# Fitting a nanobody to the helices and strand edge of a monooxygenase

A tryptophan on one of the target's helices is the largest residue in a site that combines helical surface, a strand edge and an acidic loop. The target is an antibiotic biosynthesis monooxygenase from Actinomycetota, and the binder is a nanobody.

Target sequence: MDPLYLVAVIKPKAEGAATVREFLDSMIAATRDEDGCEMYDLVVGDDDPSTWLMIEKWSSREHWDAHMVTPHVAKGNEALAGLLREPTELRFYSAK

Starting nanobody: QVQLVETGGGLVQTGGSLRLSCKASGRTDIIIVMGWFRQAPGKERDFVAKINWRLGSTTYADSVKGRFTISRDNASNMVYLLMNNLKPEDTAVYYCAASKRFGDGVVEPKDYDYWGQGTQVTVSS

Predicted complex (target, then binder):
Amino acid sequence: MDPLYLVAVIKPKAEGAATVREFLDSMIAATRDEDGCEMYDLVVGDDDPSTWLMIEKWSSREHWDAHMVTPHVAKGNEALAGLLREPTELRFYSAK
Amino acid sequence: QVQLVETGGGLVQTGGSLRLSCKASGRTDIIIVMGWFRQAPGKERDFVAKINWRLGSTTYADSVKGRFTISRDNASNMVYLLMNNLKPEDTAVYYCAASKRFGDGVVEPKDYDYWGQGTQVTVSS
């Protein structure tokens, strides 16, 4: 199976950032327990601290597909509603 | 990357129905949300409906709620818009769009990365 690499680009509104961070900490814990989750790390842009990235590696596309239909992903979508400057963008990458 | 082709537009009388189809091809594995937008002459492109590609959850603009239904067939990479009880104000070019973005807020044209060519819907009095 080919591993899947992706980055989720998360742009919290200033007034929502603490709430977004609290929820992301909970989602990170749940996601790291999922089958096939190899990396799930929240990082901040040193040059733009208002933009956060979730750096992700999954054992396969199928593992990530299963992740996307979990209750904790659905709960995240609801909890973050209205707290982001724009909807989270997903960028997919291949190992070089 | 992703190509979208709309079909099914045309001329219909007030109260009538049409079904629009959108075929997605290319890198469809990156699609998170599919949507329909419409643009009347002299107006901006307006949100109509969206569907989460994998979850199937739907969202509608208030002006079409109860009259329009978005649906998908992932096996054929198709998205549909069933438009019932059409009104003259529904006259517009309808665009299929695809987004790499996730969340309830994926409702503006700038949130969508790929667009079809558009199909004309004209509702006569």
């Amino acid at each position: 199976m080919d591993p899947l690499y992706l980055v989720a680009v998360i742009k919290p509104k200033a007034e929502g950032a603490a709430t977004v961070r609290e929820f992301l900490d909970s989602m990170i814990a749940a996601t790291r327990d999922e089958d096939g989750c190899e990396m799930y790390d929240l990082v901040v842009g040193d040059d733009d601290p208002s933009t956060w990235l979730m750096i992700e590696k999954w054992s396969s596309r199928e593992h990530w597909d299963a992740h996307m239909v979990t209750p904790h992903v659905a709960k995240g979508n609801e909890a973050l509603a209205g707290l982001l400057r724009e909807p989270t963008e997903l960028r997919f990458y291949s190992a070089k | 990357q992703v190509q979208l082709v709309e079909t099914g537009g045309g001329l219909v009388q007030t109260g009538g129905s049409l079904r629009l189809s959108c075929k997605a091809s290319g890198r469809t594995d990156i699609i998170i949300v599919m949507g329909w937008f419409r643009q009347a002459p002299g107006k901006e492109r307006d949100f109509v409906a969206k569907i989460n590609w994998r979850l199937g959850s739907t969202t509608y603009a208030d002006s079409v709620k109860g009259r329009f239904t978005i649906s998908r067939d992932n096996a054929s990479n198709m998205v549909y818009l069933l438009m019932n009880n059409l009104k003259p104000e529904d006259t517009a070019v309808y665009y299929c769009a695809a987004s790499k973005r996730f969340g309830d807020g994926v409702v503006e044209p700038k949130d969508y990365d790929y667009w079809g060519q558009g199909t004309q819907v004209t509702v006569s009095s």

All structures and binding changes here are computed, not measured. Numbering runs sequentially along each chain, without an antibody numbering scheme. Edited residues belong to the nanobody, and the partners they touch belong to the target. Each design is built on the running best and compared with it.

## The helical face

The first edit, p.Phe102Trp, replaces a CDR3 ring that rests against target Met68, Val73 and Asn77 while its backbone hydrogen-bonds to Thr88. It is predicted to boost binding and becomes the running best. Tryptophan keeps the backbone bond and meets Met68, Val73 and Gly76. Its broader ring probably covers this largely nonpolar patch better.

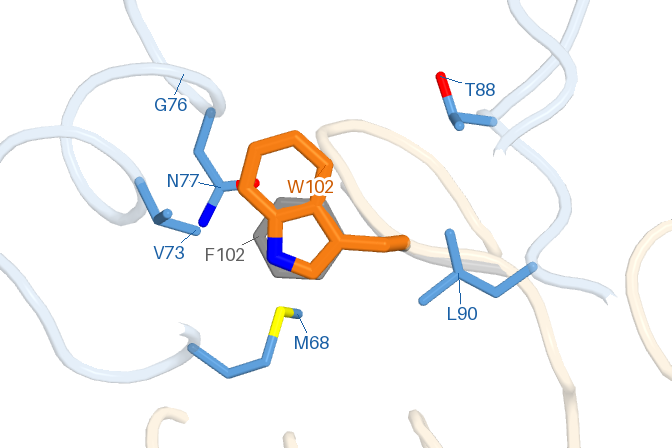
p.Phe102Trp near Met68, Val73 and Gly76, with the old side chain gray, the new one orange and target residues blue. Dashes in these pictures mark polar contacts in a single prediction; some don't hold up in repeat predictions, and the text doesn't count them.

In CDR2, p.Leu55Met changes a residue lying against target Val69. Predicted binding holds about steady, so leucine stays. Methionine reaches Ala74 as well, but either nonpolar chain seems adequate here.

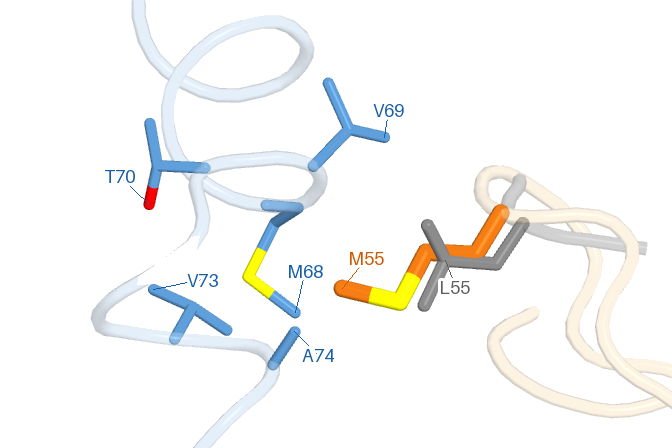
p.Leu55Met beside target Val69 and Ala74.

## The acidic loop

Next comes p.Arg101Leu + p.Val106Gly. Arg101 forms a salt bridge with target Glu86, hydrogen-bonds to the Pro87 backbone and lies along Pro87, Thr88 and Glu89; Val106 also touches Pro87. The pair is predicted to diminish binding sharply and is dropped. No reliable placement of the nanobody emerges. Losing both a charge partner and cover for the proline could explain this.

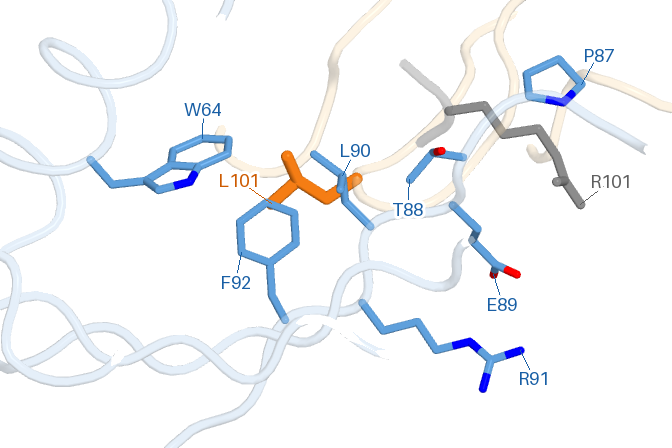
p.Arg101Leu laid onto the earlier pose, near target Pro87, Thr88 and Glu89.

## CDR1 and the helical face

In p.Asp29Tyr + p.Asn52Leu, the aspartate has a salt bridge and a backbone hydrogen bond with target Arg61, while the asparagine has no consistent partner. A boost in binding is predicted, and both edits carry forward. Tyr29 keeps the backbone bond and meets Phe92, and Leu52 grazes Asn77. Aromatic packing may outweigh an exposed salt bridge, though neither edit is tested alone.

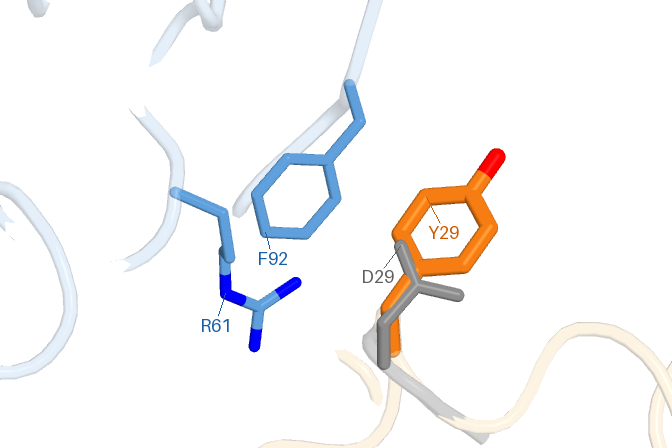
p.Asp29Tyr with target Arg61 and Phe92.

The design p.Ile32Leu + p.Asp104Gly alters an isoleucine touching target Leu90 and Phe92, and an aspartate that leans on Asn77 and bonds to it through the backbone. This too is predicted to boost binding, giving a new running best. Leu32 meets Leu90 and the helical tryptophan, Trp64. Gly104 keeps its bond, and binder Trp102 gains one to the target's Val73 backbone. Leucine's shape, glycine's flexibility or both may improve the fit.

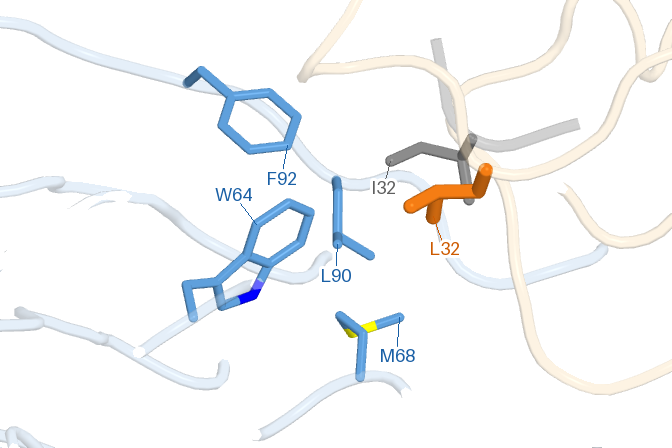
p.Ile32Leu among target Trp64, Met68, Leu90 and Phe92.

Two starting residues return in p.Leu32Ile + p.Trp102Phe, replacing the leucine on target Trp64 and Leu90 and the tryptophan on Met68, Val73 and Asn77. Predicted binding is greatly diminished, so neither is kept. Both replacements still pack against the target, but phenylalanine lacks the ring NH to bond with Val73. The first design also suggests that losing tryptophan contributes.

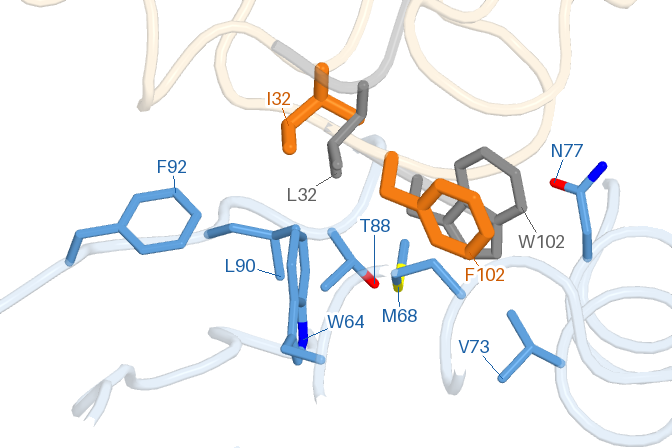
p.Trp102Phe + p.Leu32Ile near target Trp64, Met68, Val73 and Leu90.

## The glutamates and the rim

With p.Arg27Ile + p.Arg101Asn, one arginine only brushes target Phe92, while the other bridges Glu86 and Glu89. The change is predicted to diminish binding steeply and is discarded. Ile27 has no lasting contact, Asn101 touches only Pro87, and binder Lys100 loses its salt bridge to Glu89. Short, neutral asparagine probably cannot satisfy this acidic stretch.

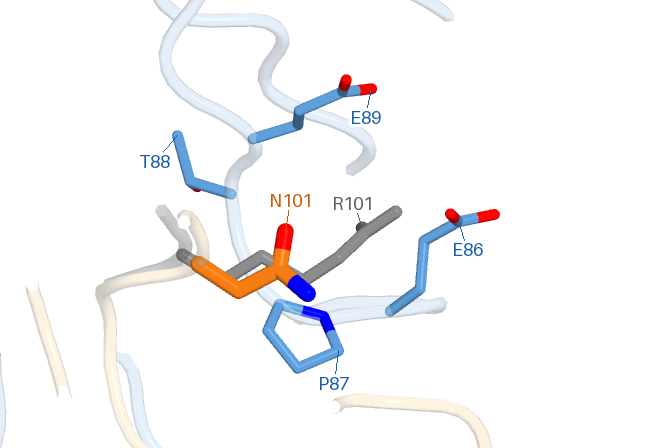
p.Arg101Asn beside target Glu86, Pro87, Thr88 and Glu89.

The single edit p.Leu52Gln changes a side chain that just reaches target Asn77. Binding is predicted to stay much the same, and leucine remains. Glutamine makes equally light contact, suggesting that polarity matters little here.

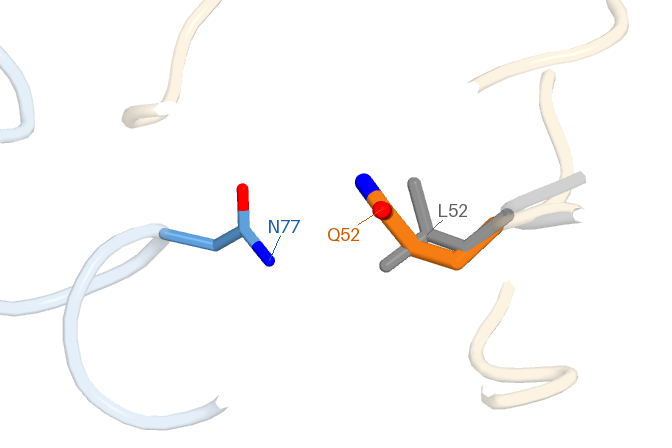
p.Leu52Gln near target Asn77.

In p.Tyr29Asp + p.Gly104Leu, the tyrosine rests on target Arg61 and Phe92, and the glycine's backbone bonds to Asn77. Binding is predicted to diminish markedly, leaving the running best unchanged. Asp29 regains the Arg61 salt bridge but leaves Phe92. Leu104 touches Asn77 and Glu78, yet binder positions 103 and 104 both lose their backbone bonds to Asn77. Bulk may distort this turn, adding to the loss of aromatic packing.

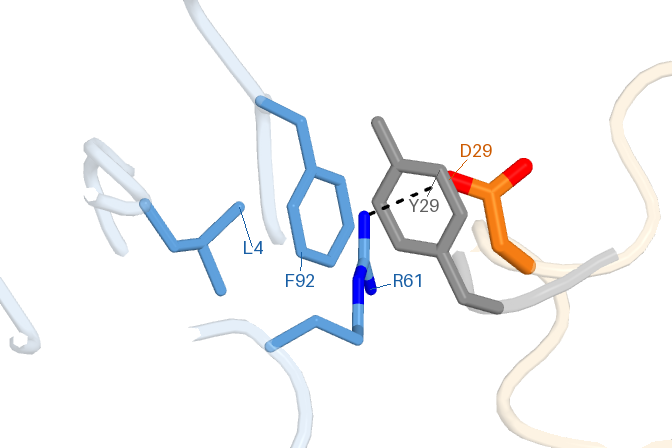
p.Tyr29Asp with target Leu4, Arg61 and Phe92.

## Around Trp64 and the CDR3 turn

The edit p.Arg54Lys replaces an arginine lying across target Trp64, Asp65 and Met68, with a salt bridge to Asp65. It is predicted to diminish binding and is not retained. Lysine keeps the bridge and the Trp64 and Met68 contacts but packs less against Asp65. Arginine's broad, flat tip may therefore matter beyond its charge.

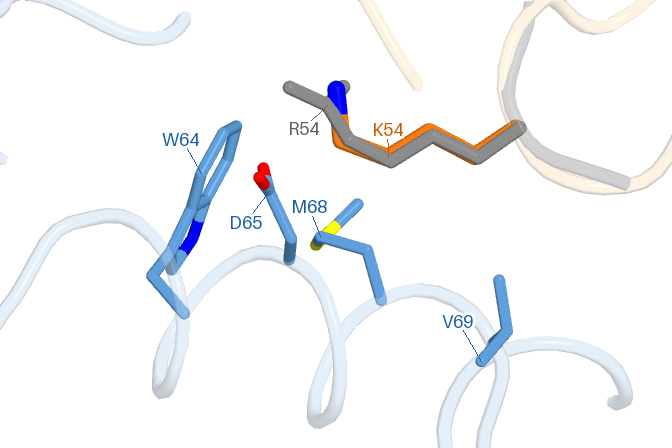
p.Arg54Lys against target Trp64, Asp65 and Met68.

For p.Leu32Ile + p.Asp111Val, the old residues are the leucine on target Trp64 and Leu90 and an aspartate on Pro87. The prediction is strongly diminished binding, so both stay as they were. Ile32 trades Trp64 for Phe92, Val111 still touches Pro87, and binder Arg101 loses its bridge to Glu89. Either branched replacement might shift the loops.

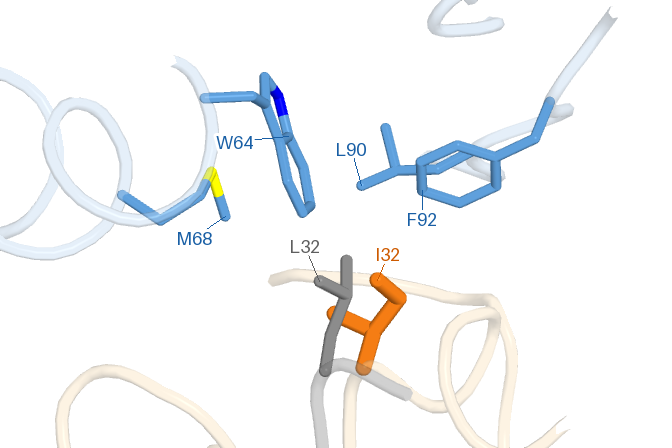
p.Leu32Ile near target Trp64, Leu90 and Phe92.

The pair p.Leu32Tyr + p.Gly103Lys enlarges that same leucine and a glycine whose backbone bonds to target Asn77. It is predicted to diminish binding severely and is set aside. The complex has no dependable modelled arrangement. Crowding at either position is plausible but unconfirmed.

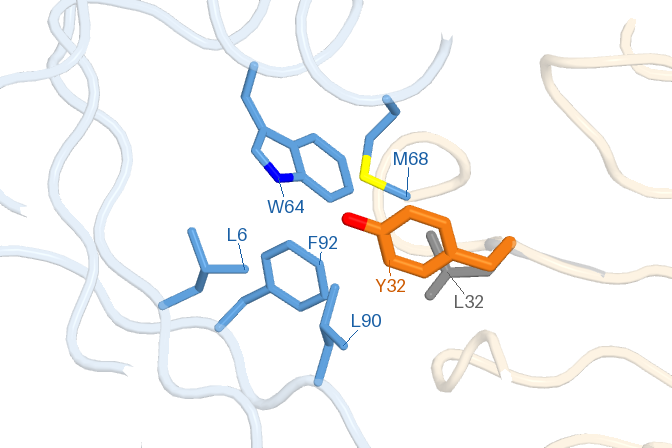
p.Leu32Tyr laid onto the earlier pose, among target Trp64, Met68 and Leu90.

In p.Arg101Lys + p.Trp102Phe, the arginine bridges both target glutamates, Glu86 and Glu89, and the tryptophan packs and bonds at Val73. Greatly diminished binding is predicted, and the running best stands. Lys101 touches Pro87 and Glu89 without forming either salt bridge, while Phe102 loses the Val73 bond. Positive charge alone seems insufficient at 101, although the smaller ring probably shares the cost.

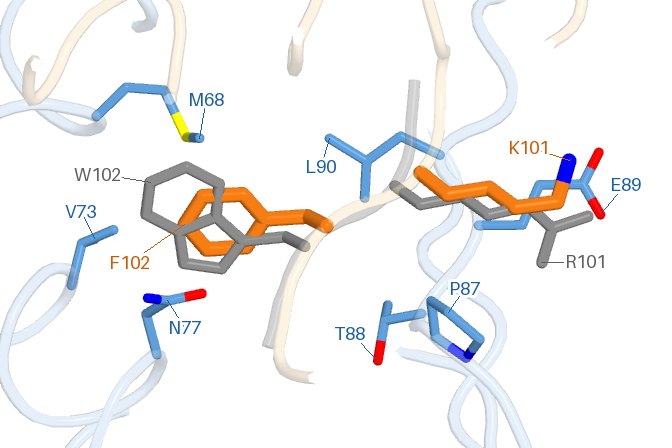
p.Trp102Phe + p.Arg101Lys near target Met68, Val73, Pro87 and Glu89.

The design p.Leu52Gly + p.Asp111Thr changes the leucine skimming target Asn77 and the aspartate on Pro87. These edits are predicted to diminish binding and go no further. Gly52 loses contact, Thr111 stays on Pro87, and binder Leu32 and Lys100 lose their links to Trp64 and Glu89, respectively. These scattered shifts point to no clear cause.

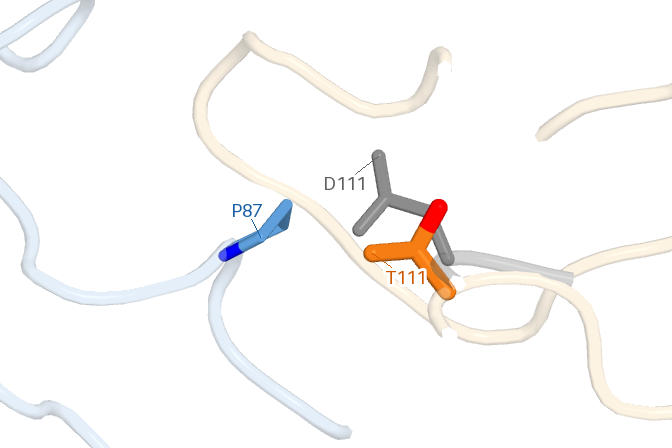
p.Asp111Thr beside target Pro87.

With p.Leu32Gly + p.Gly103Ile, the side chain on target Trp64 and Leu90 is removed, and one is added to the glycine bonded to Asn77. Predicted binding is heavily diminished, and the design is dropped. No trustworthy docked structure results. A cavity at 32, a crowded turn at 103 or both could be responsible.

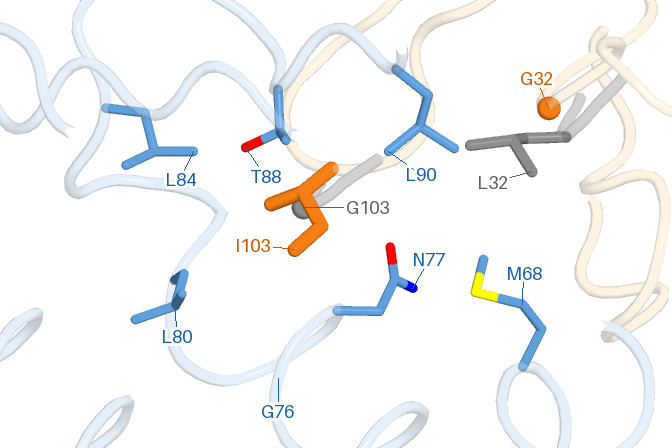
p.Gly103Ile + p.Leu32Gly laid onto the earlier pose, near target Met68, Asn77 and Leu90.

## Around Pro87

In p.Val33Thr + p.Asp111Tyr, the valine has no regular target partner and the aspartate touches Pro87. The pair is predicted to boost binding and becomes the running best. Thr33 remains out of contact, while Tyr111 covers both Glu86 and Pro87. Aromatic rings pack well on proline, and removing a negative charge near Glu86 may help, though Thr33 could act indirectly. Binder Trp102 loses its Val73 bond, so that bond appears dispensable.

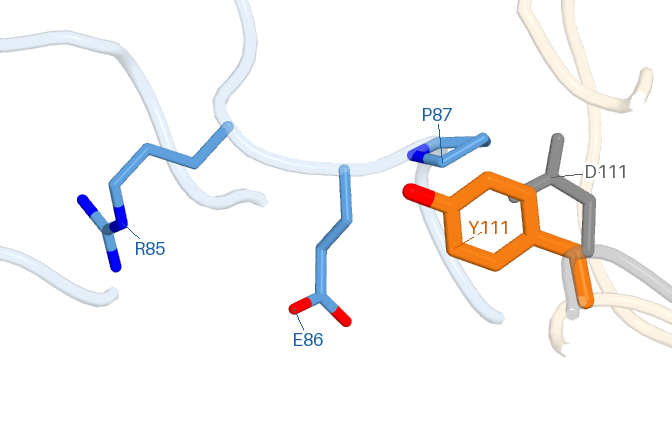
p.Asp111Tyr with target Arg85, Glu86 and Pro87.

Then p.Gly105Arg + p.Tyr111Gln replaces a glycine grazing target Pro87 and the tyrosine on Glu86 and Pro87. A large loss of binding is predicted, so neither edit survives. Arg105 hardly reaches the proline, Gln111 touches only Pro87, and binder Arg101 loses its Glu86 bridge and Pro87 backbone bond. The missing ring or the added arginine may unsettle that network.

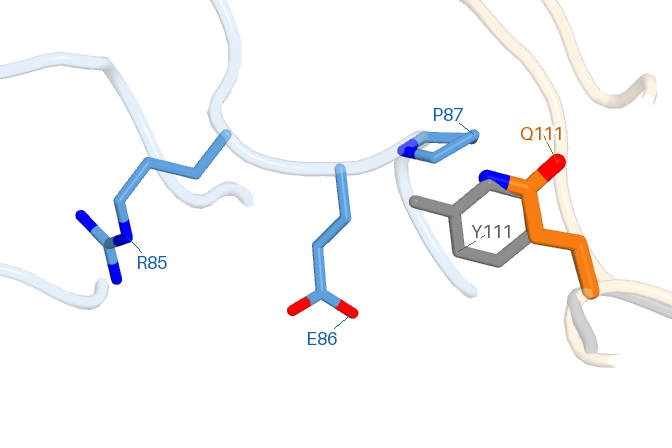
p.Tyr111Gln beside target Arg85, Glu86 and Pro87.

The design p.Arg101Tyr + p.Trp102Tyr replaces the arginine bridging target Glu86 and Glu89 and the tryptophan spanning Met68, Val73, Gly76 and Asn77. It is predicted to diminish binding drastically and is discarded. Tyr101 hydrogen-bonds to Glu89 but cannot form salt bridges, and Tyr102 misses Val73 and Gly76. Both losses probably contribute.

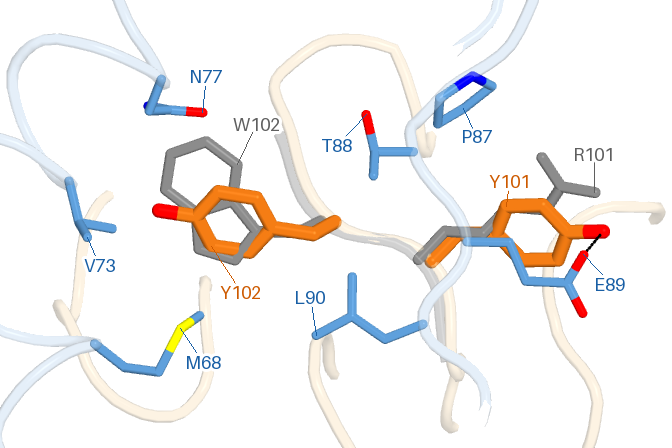
p.Trp102Tyr + p.Arg101Tyr near target Met68, Val73, Asn77 and Glu89.

## The whole interface

The overall best carries p.Asp29Tyr + p.Ile32Leu + p.Val33Thr + p.Asn52Leu + p.Phe102Trp + p.Asp104Gly + p.Asp111Tyr. It is predicted to bind far better than the starting nanobody, through a confidently modelled interface.

Final nanobody: QVQLVETGGGLVQTGGSLRLSCKASGRTYIILTMGWFRQAPGKERDFVAKILWRLGSTTYADSVKGRFTISRDNASNMVYLLMNNLKPEDTAVYYCAASKRWGGGVVEPKYYDYWGQGTQVTVSS

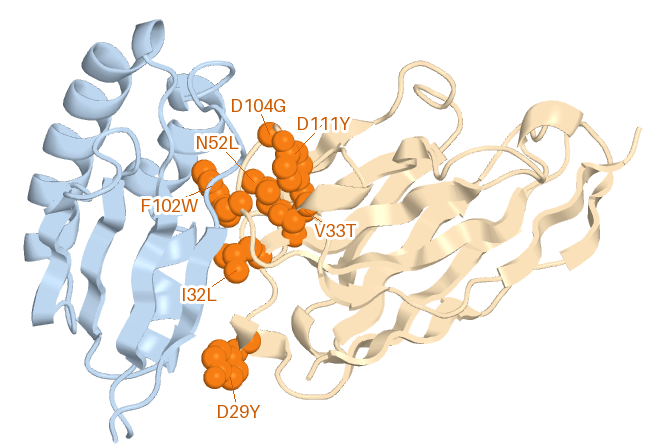
The final complex, with the target pale blue, the binder pale orange and side chains that differ from the start as orange spheres.

The predictions favor a CDR3 whose backbone pairs with target Leu90 and Thr88 through binder positions 100 and 102. They favor Arg101 for the two glutamates, Trp102 for the patch around Met68 and Val73, and Arg54 across Trp64 and Asp65. Evidence from paired edits also supports Leu32 between Trp64 and Leu90, Tyr29 beside Phe92, Tyr111 over Pro87, and glycines at 103 and 104 near Asn77. Positions 52 and 55 tolerate glutamine and methionine, respectively.

The changes to avoid, on these predictions, are lysine at 54, smaller rings at 102, replacing Arg101 or Leu32, and adding bulk to the glycines at 103 to 105. Most of these warnings come from paired edits, so the cost of each alone remains uncertain.